User: The target is a heavy-metal-associated domain-containing protein from the Parcubacteria group.

Target sequence: MPSKSMATSTFKVLHLDCQSCAMVMEGICEDTAGVTKAEVNSGKRIIVVEHEESVTPTALKQALDAEGYPVEVLTTPL

Starting antibody Fv, with heavy (HC) and light (LC) chains each numbered sequentially: VH: EVQLVESGGGLVKPGGSLKLSCTASGFTVYYANLSWVRQTPEKRLEWVAFIKKESGEKYYPDTVKGRFTISRDNAENTLYLQMSSLKSEDTAIYYCARDEHHFLKYWGLGTTLTVSS VL: DIQMTQSPSSLSASLGGRVTITCKASQDIDLRLAWYQHKPGKGPRLLIHYAAISLPGIPSRFSGSGSGRDYSFSISNLEPEDVATYYCLQRYTLMSFGAGTKLELK

Folding the sequences together gives this model.
């Protein structure tokens, strides 16, 4: 089979206190099956996640929330 | 719970070959970043192989490149290290380890390789 | 290749005391550094990752700091269980460990 369908999800980071914390959030997302890349933009206080279409934004939010990094799903880019 | 159990260590003469196994439970090896790391008699920790989750891309340091091969068997949920052209410098305790958030968090107890005449 | 220079190679300190171990990377590793505790007969234990973030369940007397090429790890209120060898690990490109620091109690 050729490539899988890919998507991008964006989340608002509710509390971003340090650069190391941002890197932990990226690691949490990248541990998820089907996620290829996660990147925090500290200036915008968002995290952008590239993933297979089968990965849901809710699953990523749950993974982050469970480790104490609360986020909100953003449905529309600004 | 995550567990890693290494096996297959032993005594081998220089130039010999040996295959180490690491049986995983509590996770699927296909979805994990996995490594082999060894502790030398001098108590140094040395990374010797890495296999990336899903894609299975493999990486080695120059010290073992061409002699060691990391592989996985997804059906048996097992990680392997095939070693050939063994040298006395390869004598060590060999650990398998799994990343969490890009750092080695889960480790086995190790299996010992001795390369000696 | 990124070389990690860890200092000192050994330490002897008193119960209740404080020790500091350093690692210097051969290039900027952008906080991609971890600290491990290793005791004989067990696998290494991850204490701190991303330079300063303690793993769940790690006592607060273990701490890490640093940036760029220069990183530090400290243990305060030393206890007998802290007798071990400690290593840093970089994960900026591939991975490499510091040479280790053997901690003993007086």

Model: Every structure and binding effect described here is a computational prediction, not a measurement.

User: In CDR-L1, LC Asp30 grazes target Gln19 and Met23, and LC Leu31 packs against both. Does combining LC Asp30Phe with Leu31Met reduce binding?

Model: Yes, it sharply reduces predicted binding, so the starting design stays. The variant has no reliable pose to read contacts from, and neither mutation can be blamed alone.

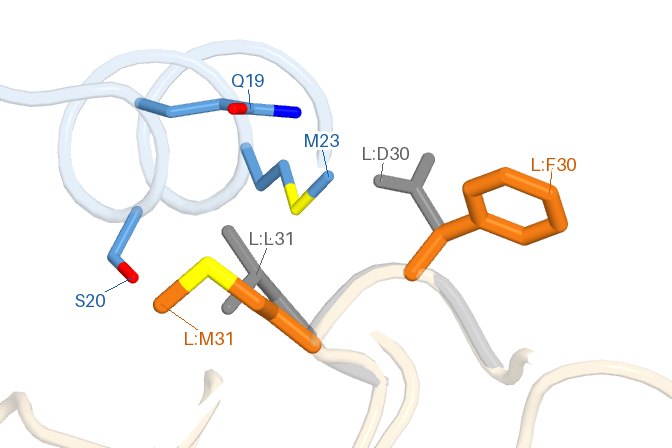
LC Asp30Phe and Leu31Met are overlaid on the earlier pose near target Gln19, Ser20 and Met23, with old side chains gray, new ones orange and target residues blue. The close-ups each come from a single predicted structure, whose polar contacts are dashed; the description keeps to bonds found in a majority of the models.

User: LC Ala52, in CDR-L2, has no steady target contact. Say what LC Ala52Ile does to the interaction.

Model: It tightens the predicted interaction, making this the best design so far. LC Ile52 rests against target Ser20, probably because the longer side chain spans a gap that alanine cannot. Elsewhere, HC Lys53 gains packing against target Asp31 and a hydrogen bond to the Thr32 backbone.

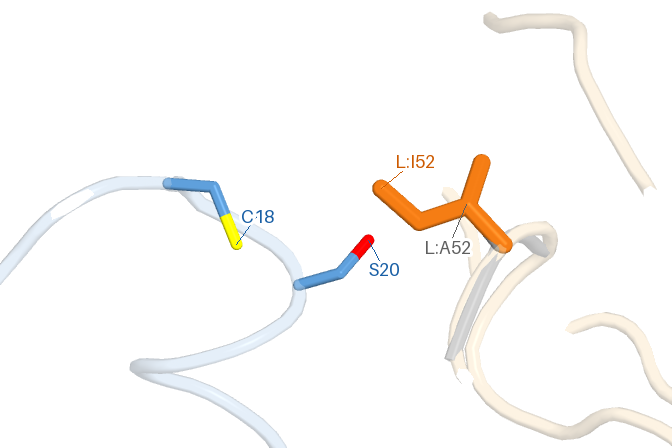
LC Ala52Ile is shown with target Cys18 and Ser20.

User: HC Glu54, in CDR-H2, touches target Ala33, hydrogen-bonds to the Gly34 backbone and lies near the target's similarly charged Glu52. Is HC Glu54Ile a gain or a loss for binding?

Model: Seemingly a large loss in predicted binding, so it is dropped. Isoleucine touches target Gly34 but gives up the hydrogen bond and the Ala33 contact, while HC Lys53 stops packing against target Asp31. Those contacts apparently matter more than relief from charge repulsion.

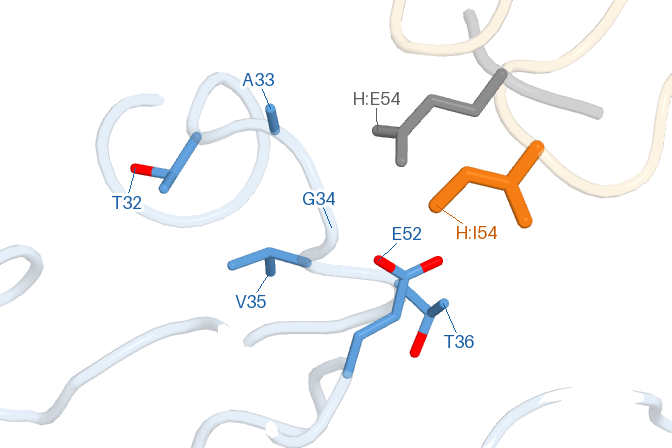
HC Glu54Ile is shown with target Ala33, Gly34 and Glu52.

User: LC Leu31 lies against target Gln19 and Met23. What would you expect from LC Leu31His?

Model: Expect roughly unchanged binding, so leucine stays. Histidine keeps the contact with target Met23 but not Gln19. HC Lys53 also loses its bond to target Thr32, and HC Glu54 its contact with target Ala33. The ring may cover Met23 well enough to stand in for leucine.

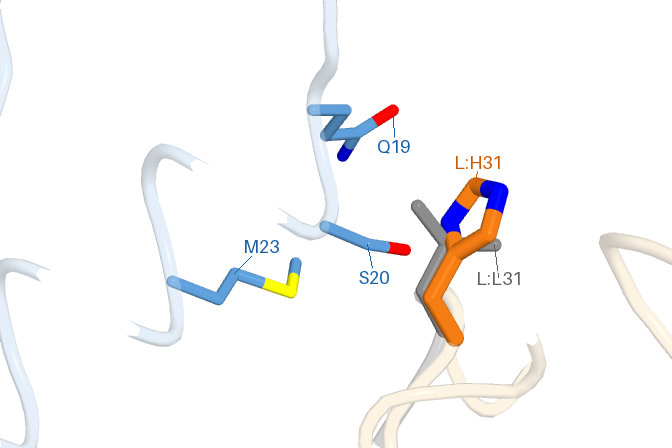
LC Leu31His is shown with target Gln19, Ser20 and Met23.

User: HC Tyr31, in CDR-H1, sits against target Ala33. Is HC Tyr31Asp a gain-of-affinity mutation?

Model: No, predicted affinity falls steeply, and tyrosine is kept. No dependable pose emerges. A plausible reason is that aspartate removes a broad packing surface and brings negative charge toward an already acidic stretch of the target.

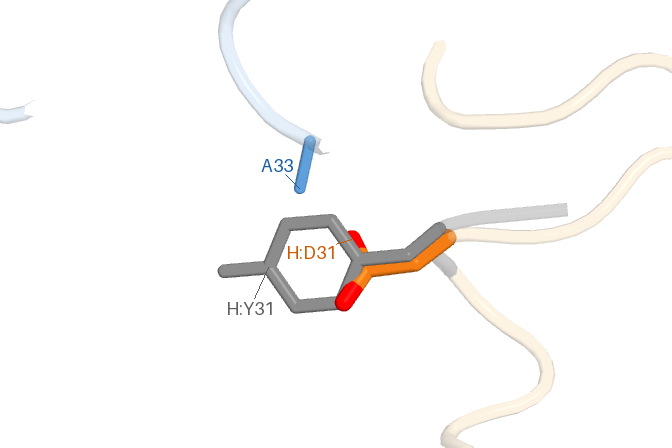
HC Tyr31Asp is shown with target Ala33.

User: LC His49, in the framework, touches target Val24, and LC Ile52 touches target Ser20. Does pairing LC His49Tyr with Ile52Tyr reduce binding?

Model: Yes, computed binding is far weaker, and neither mutation is kept. The antibody cannot be placed on the target with confidence. Two bulky rings may crowd the helix bearing Ser20 and Val24, though either one could be responsible.

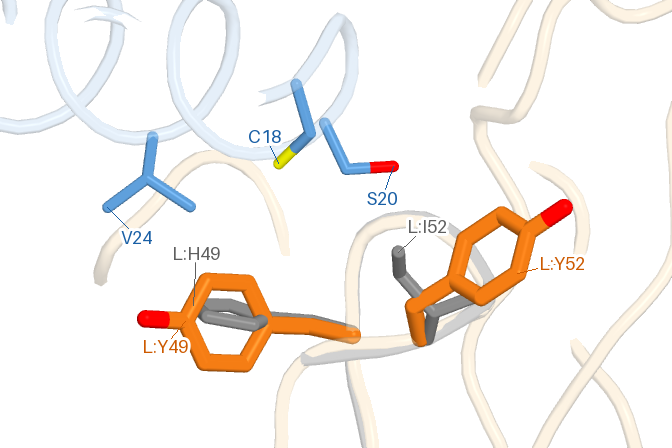
LC His49Tyr and Ile52Tyr are overlaid on the earlier pose near target Cys18, Ser20 and Val24.

User: In the best design so far, LC Asp30 hydrogen-bonds to target Gln19. LC Tyr50, in CDR-L2, covers target Ser20, Met23 and Val24, and its backbone hydrogen-bonds to Ser20. Say what LC Asp30Thr with Tyr50Asp does to the interaction.

Model: It greatly loosens the modelled interaction, so both are discarded. There is no trustworthy pose. Putting a small charged residue against nonpolar Met23 and Val24 is probably costly, but its effect cannot be separated from that of LC Asp30Thr.

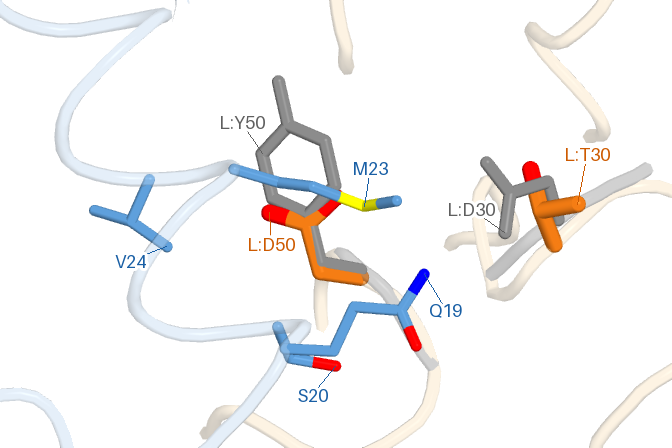
LC Asp30Thr and Tyr50Asp are overlaid on the earlier pose near target Gln19, Ser20, Met23 and Val24.

User: LC Tyr50Phe removes only the hydroxyl from the ring covering target Ser20, Met23 and Val24. Is this variant a gain or a loss?

Model: Seemingly a loss, and the prediction is a large one, so tyrosine stays. The variant finds no convincing pose. The contacts do not explain this, since the tyrosine's hydrogen bond comes from its backbone and phenylalanine retains the ring.

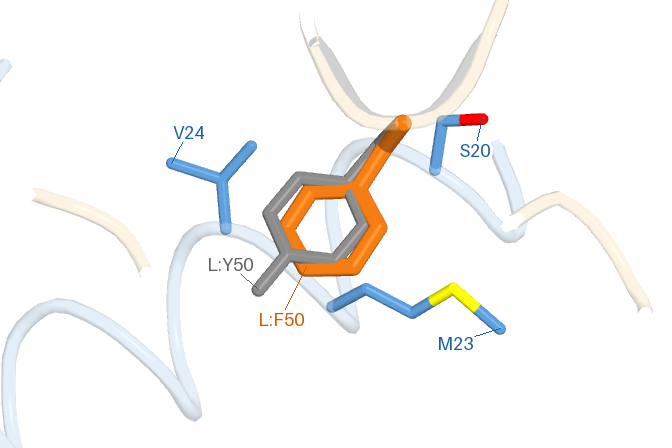
LC Tyr50Phe is overlaid on the earlier pose near target Ser20, Met23 and Val24.

User: In CDR-H3, HC Glu100 only brushes target Asp31. HC His101 packs against target Gly27 and Ile28 and hydrogen-bonds to Asp31 and Glu67, with another bond from its backbone to Asp31. What would you expect from HC Glu100Lys plus His101Tyr?

Model: Expect stronger binding, probably, and this becomes the best design so far. HC Lys100 likewise just brushes target Asp31. HC Tyr101 packs against target Gly27, Ile28, Asp31 and Glu67, keeping the backbone bond to Asp31 and the bond to Glu67 but losing the side-chain bond to Asp31. The larger ring may fill the site better while lysine suits the acidic surroundings, but this variant does not separate the two.

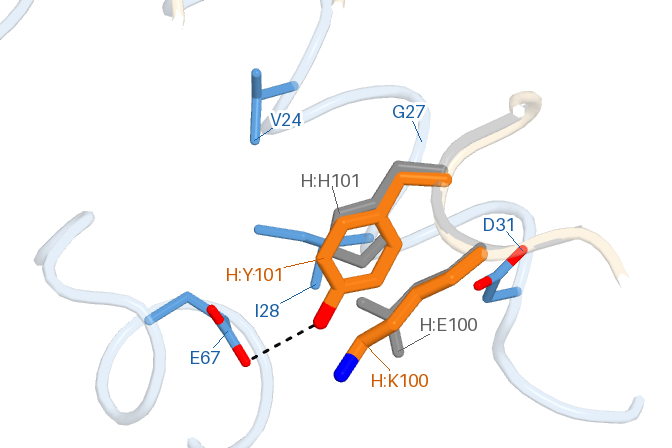
HC Glu100Lys and His101Tyr are shown with target Gly27, Ile28, Asp31 and Glu67.

User: HC Lys53, in CDR-H2, hydrogen-bonds to the backbones of target Glu30, Thr32 and Val35 and leans on Asp31. Is HC Lys53Arg a gain-of-affinity mutation?

Model: No, it reduces predicted affinity, and lysine remains. Arginine bonds to the backbones of target Glu30, Asp31 and Thr32 but misses Val35. HC Glu54 loses its bond to target Gly34, although LC Arg32 gains contact with target Met23. Lysine's compact charged tip seems to fit the backbone oxygens at this helix end better than arginine's broad, flat one.

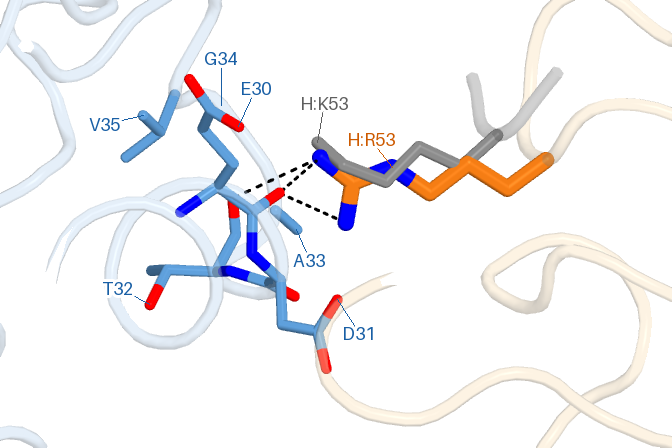
HC Lys53Arg is shown with target Glu30 through Val35.

User: HC Glu54 still touches target Ala33 and bonds to the Gly34 backbone, close to target Glu52. Does HC Glu54Arg reduce binding?

Model: Yes, predicted binding drops greatly, so glutamate stays. Arginine forms a salt bridge with target Glu52 but loses the Ala33 and Gly34 contacts, and HC Lys53 no longer leans on target Asp31. As with isoleucine, losing the backbone hydrogen bond and nearby packing appears to outweigh a better charge match.

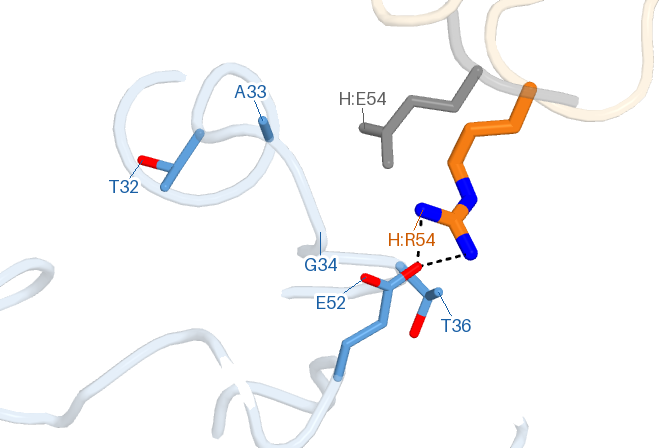
HC Glu54Arg is shown with target Ala33, Gly34 and Glu52.

User: HC Lys100 makes only glancing contact with target Asp31. Say what the reversion HC Lys100Glu does to the interaction.

Model: It severely loosens the predicted interaction, and lysine is retained. No reliable pose remains, which suggests that HC Tyr101 does not deliver the earlier gain by itself. Repulsion from target Asp31 and Glu67 may contribute, though glutamate is tolerated beside HC His101, so its cost seems to depend on its neighbor.

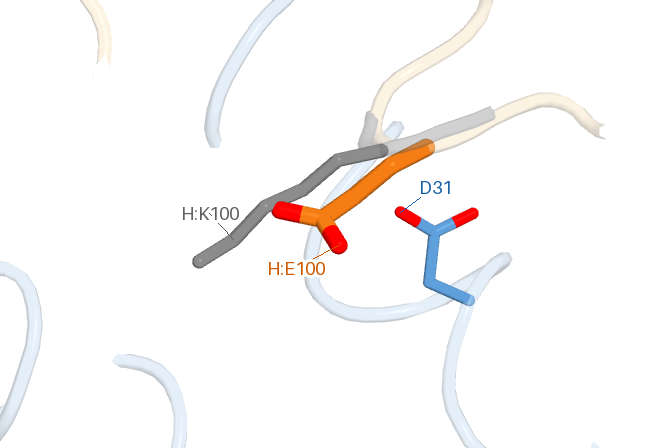
HC Lys100Glu is shown with target Asp31.

User: Is HC Lys100His, at that same position skimming target Asp31, a gain or a loss?

Model: Seemingly a heavy loss in computed binding, so lysine stays again. The pose is too uncertain to read. Histidine is mostly neutral, which suggests that avoiding negative charge is not enough and that lysine's positive charge or reach matters.

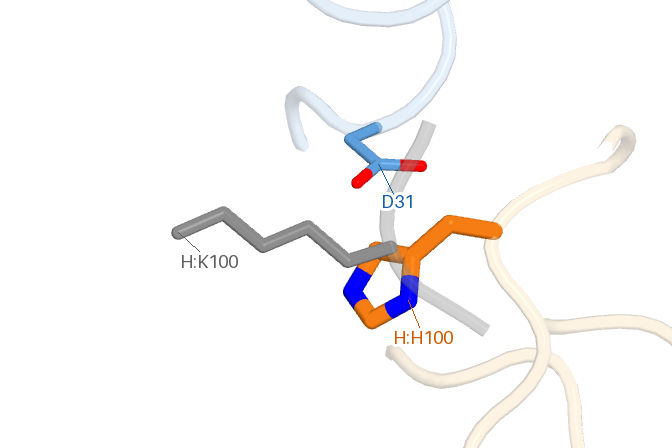
HC Lys100His is overlaid on the earlier pose near target Asp31.

User: LC Tyr50 still covers target Ser20, Met23 and Val24, with its backbone bonded to Ser20. What would you expect from LC Tyr50Ser?

Model: Expect weaker binding, most likely, so it is not kept. Serine preserves the backbone bond and the Met23 contact but loses packing against Ser20 and Val24. Elsewhere, HC Lys100 gains a salt bridge to target Glu67, HC Tyr101 trades packing against target Gly27 and Asp31 for Val24, and LC Arg32 reaches target Met23. Reduced coverage of the helix may contribute to the loss, but the contacts do not explain why phenylalanine's earlier setback is larger.

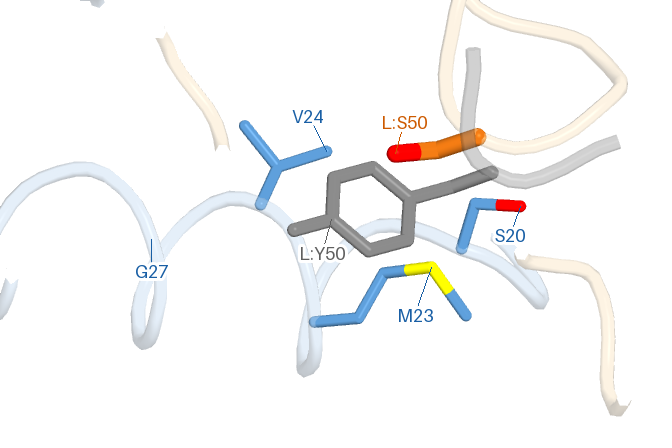
LC Tyr50Ser is shown with target Ser20, Met23, Val24 and Gly27.

User: HC His102, in CDR-H3, touches and hydrogen-bonds to target Glu30, while LC His49 rests on target Val24. Is HC His102Arg with LC His49Met a gain-of-affinity combination?

Model: Yes, predicted affinity improves, making this the best design so far. HC Arg102 packs against target Glu26 and forms salt bridges with Glu26 and Glu30, while LC Met49 keeps the Val24 contact. HC Lys100 gains a salt bridge to target Glu67, HC Tyr101 shifts its packing from target Gly27 and Asp31 to Val24, and HC Lys53 stops leaning on Asp31. Arginine plausibly suits two glutamates one helical turn apart, and flexible, nonpolar methionine suits valine, but neither mutation can take the credit alone.

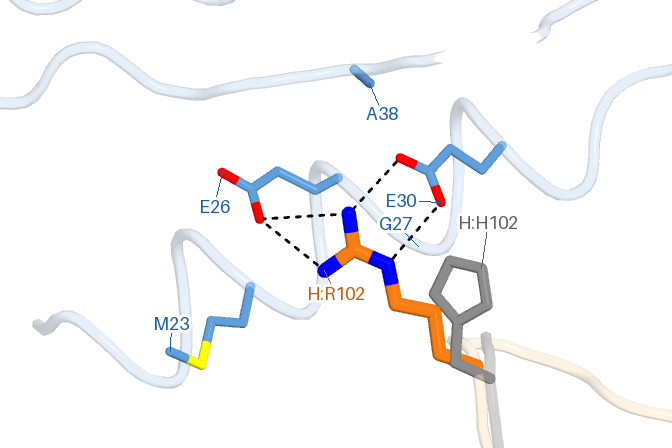
HC His102Arg is shown with target Met23, Glu26, Gly27 and Glu30.

User: Which design is best overall?

Model: The one carrying HC Glu100Lys, His101Tyr and His102Arg with LC His49Met and Ala52Ile. It is predicted to bind far better than the start, with a confidently modelled interface.

Its sequence: VH: EVQLVESGGGLVKPGGSLKLSCTASGFTVYYANLSWVRQTPEKRLEWVAFIKKESGEKYYPDTVKGRFTISRDNAENTLYLQMSSLKSEDTAIYYCARDKYRFLKYWGLGTTLTVSS VL: DIQMTQSPSSLSASLGGRVTITCKASQDIDLRLAWYQHKPGKGPRLLIMYAIISLPGIPSRFSGSGSGRDYSFSISNLEPEDVATYYCLQRYTLMSFGAGTKLELK

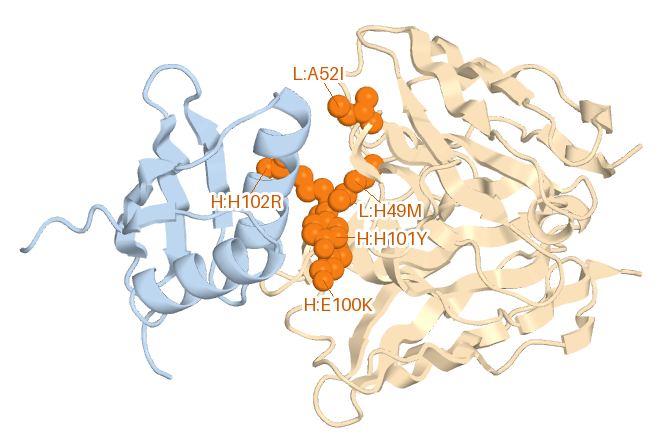
The whole final complex is shown with the target pale blue, the binder pale orange and side chains that differ from the start as orange spheres.

User: What does this target want from a binder?

Model: The predictions favor a positively charged CDR-H3 facing the target's acidic helices, with HC Lys100 at Glu67 and HC Arg102 at Glu26 and Glu30. Between them, HC Tyr101 packs against target Val24 and Ile28 and hydrogen-bonds to Asp31 and Glu67.

Over target Gln19, Ser20, Met23 and Val24, they favor largely nonpolar packing from LC Leu31, Met49, Tyr50, Ile52 and Ile53, with histidine tolerated at LC position 31. Along target Glu30 through Val35, they favor HC Tyr31's ring against Ala33, and HC Lys53 and Glu54 bonding to the target backbone.

They argue against acidic residues at HC position 31 or, beside Tyr101, position 100, against paired tyrosines at LC positions 49 and 52, and against replacing HC Glu54 just to improve the charge match. Even the conservative mutations HC Lys53Arg and LC Tyr50Phe are predicted to weaken binding.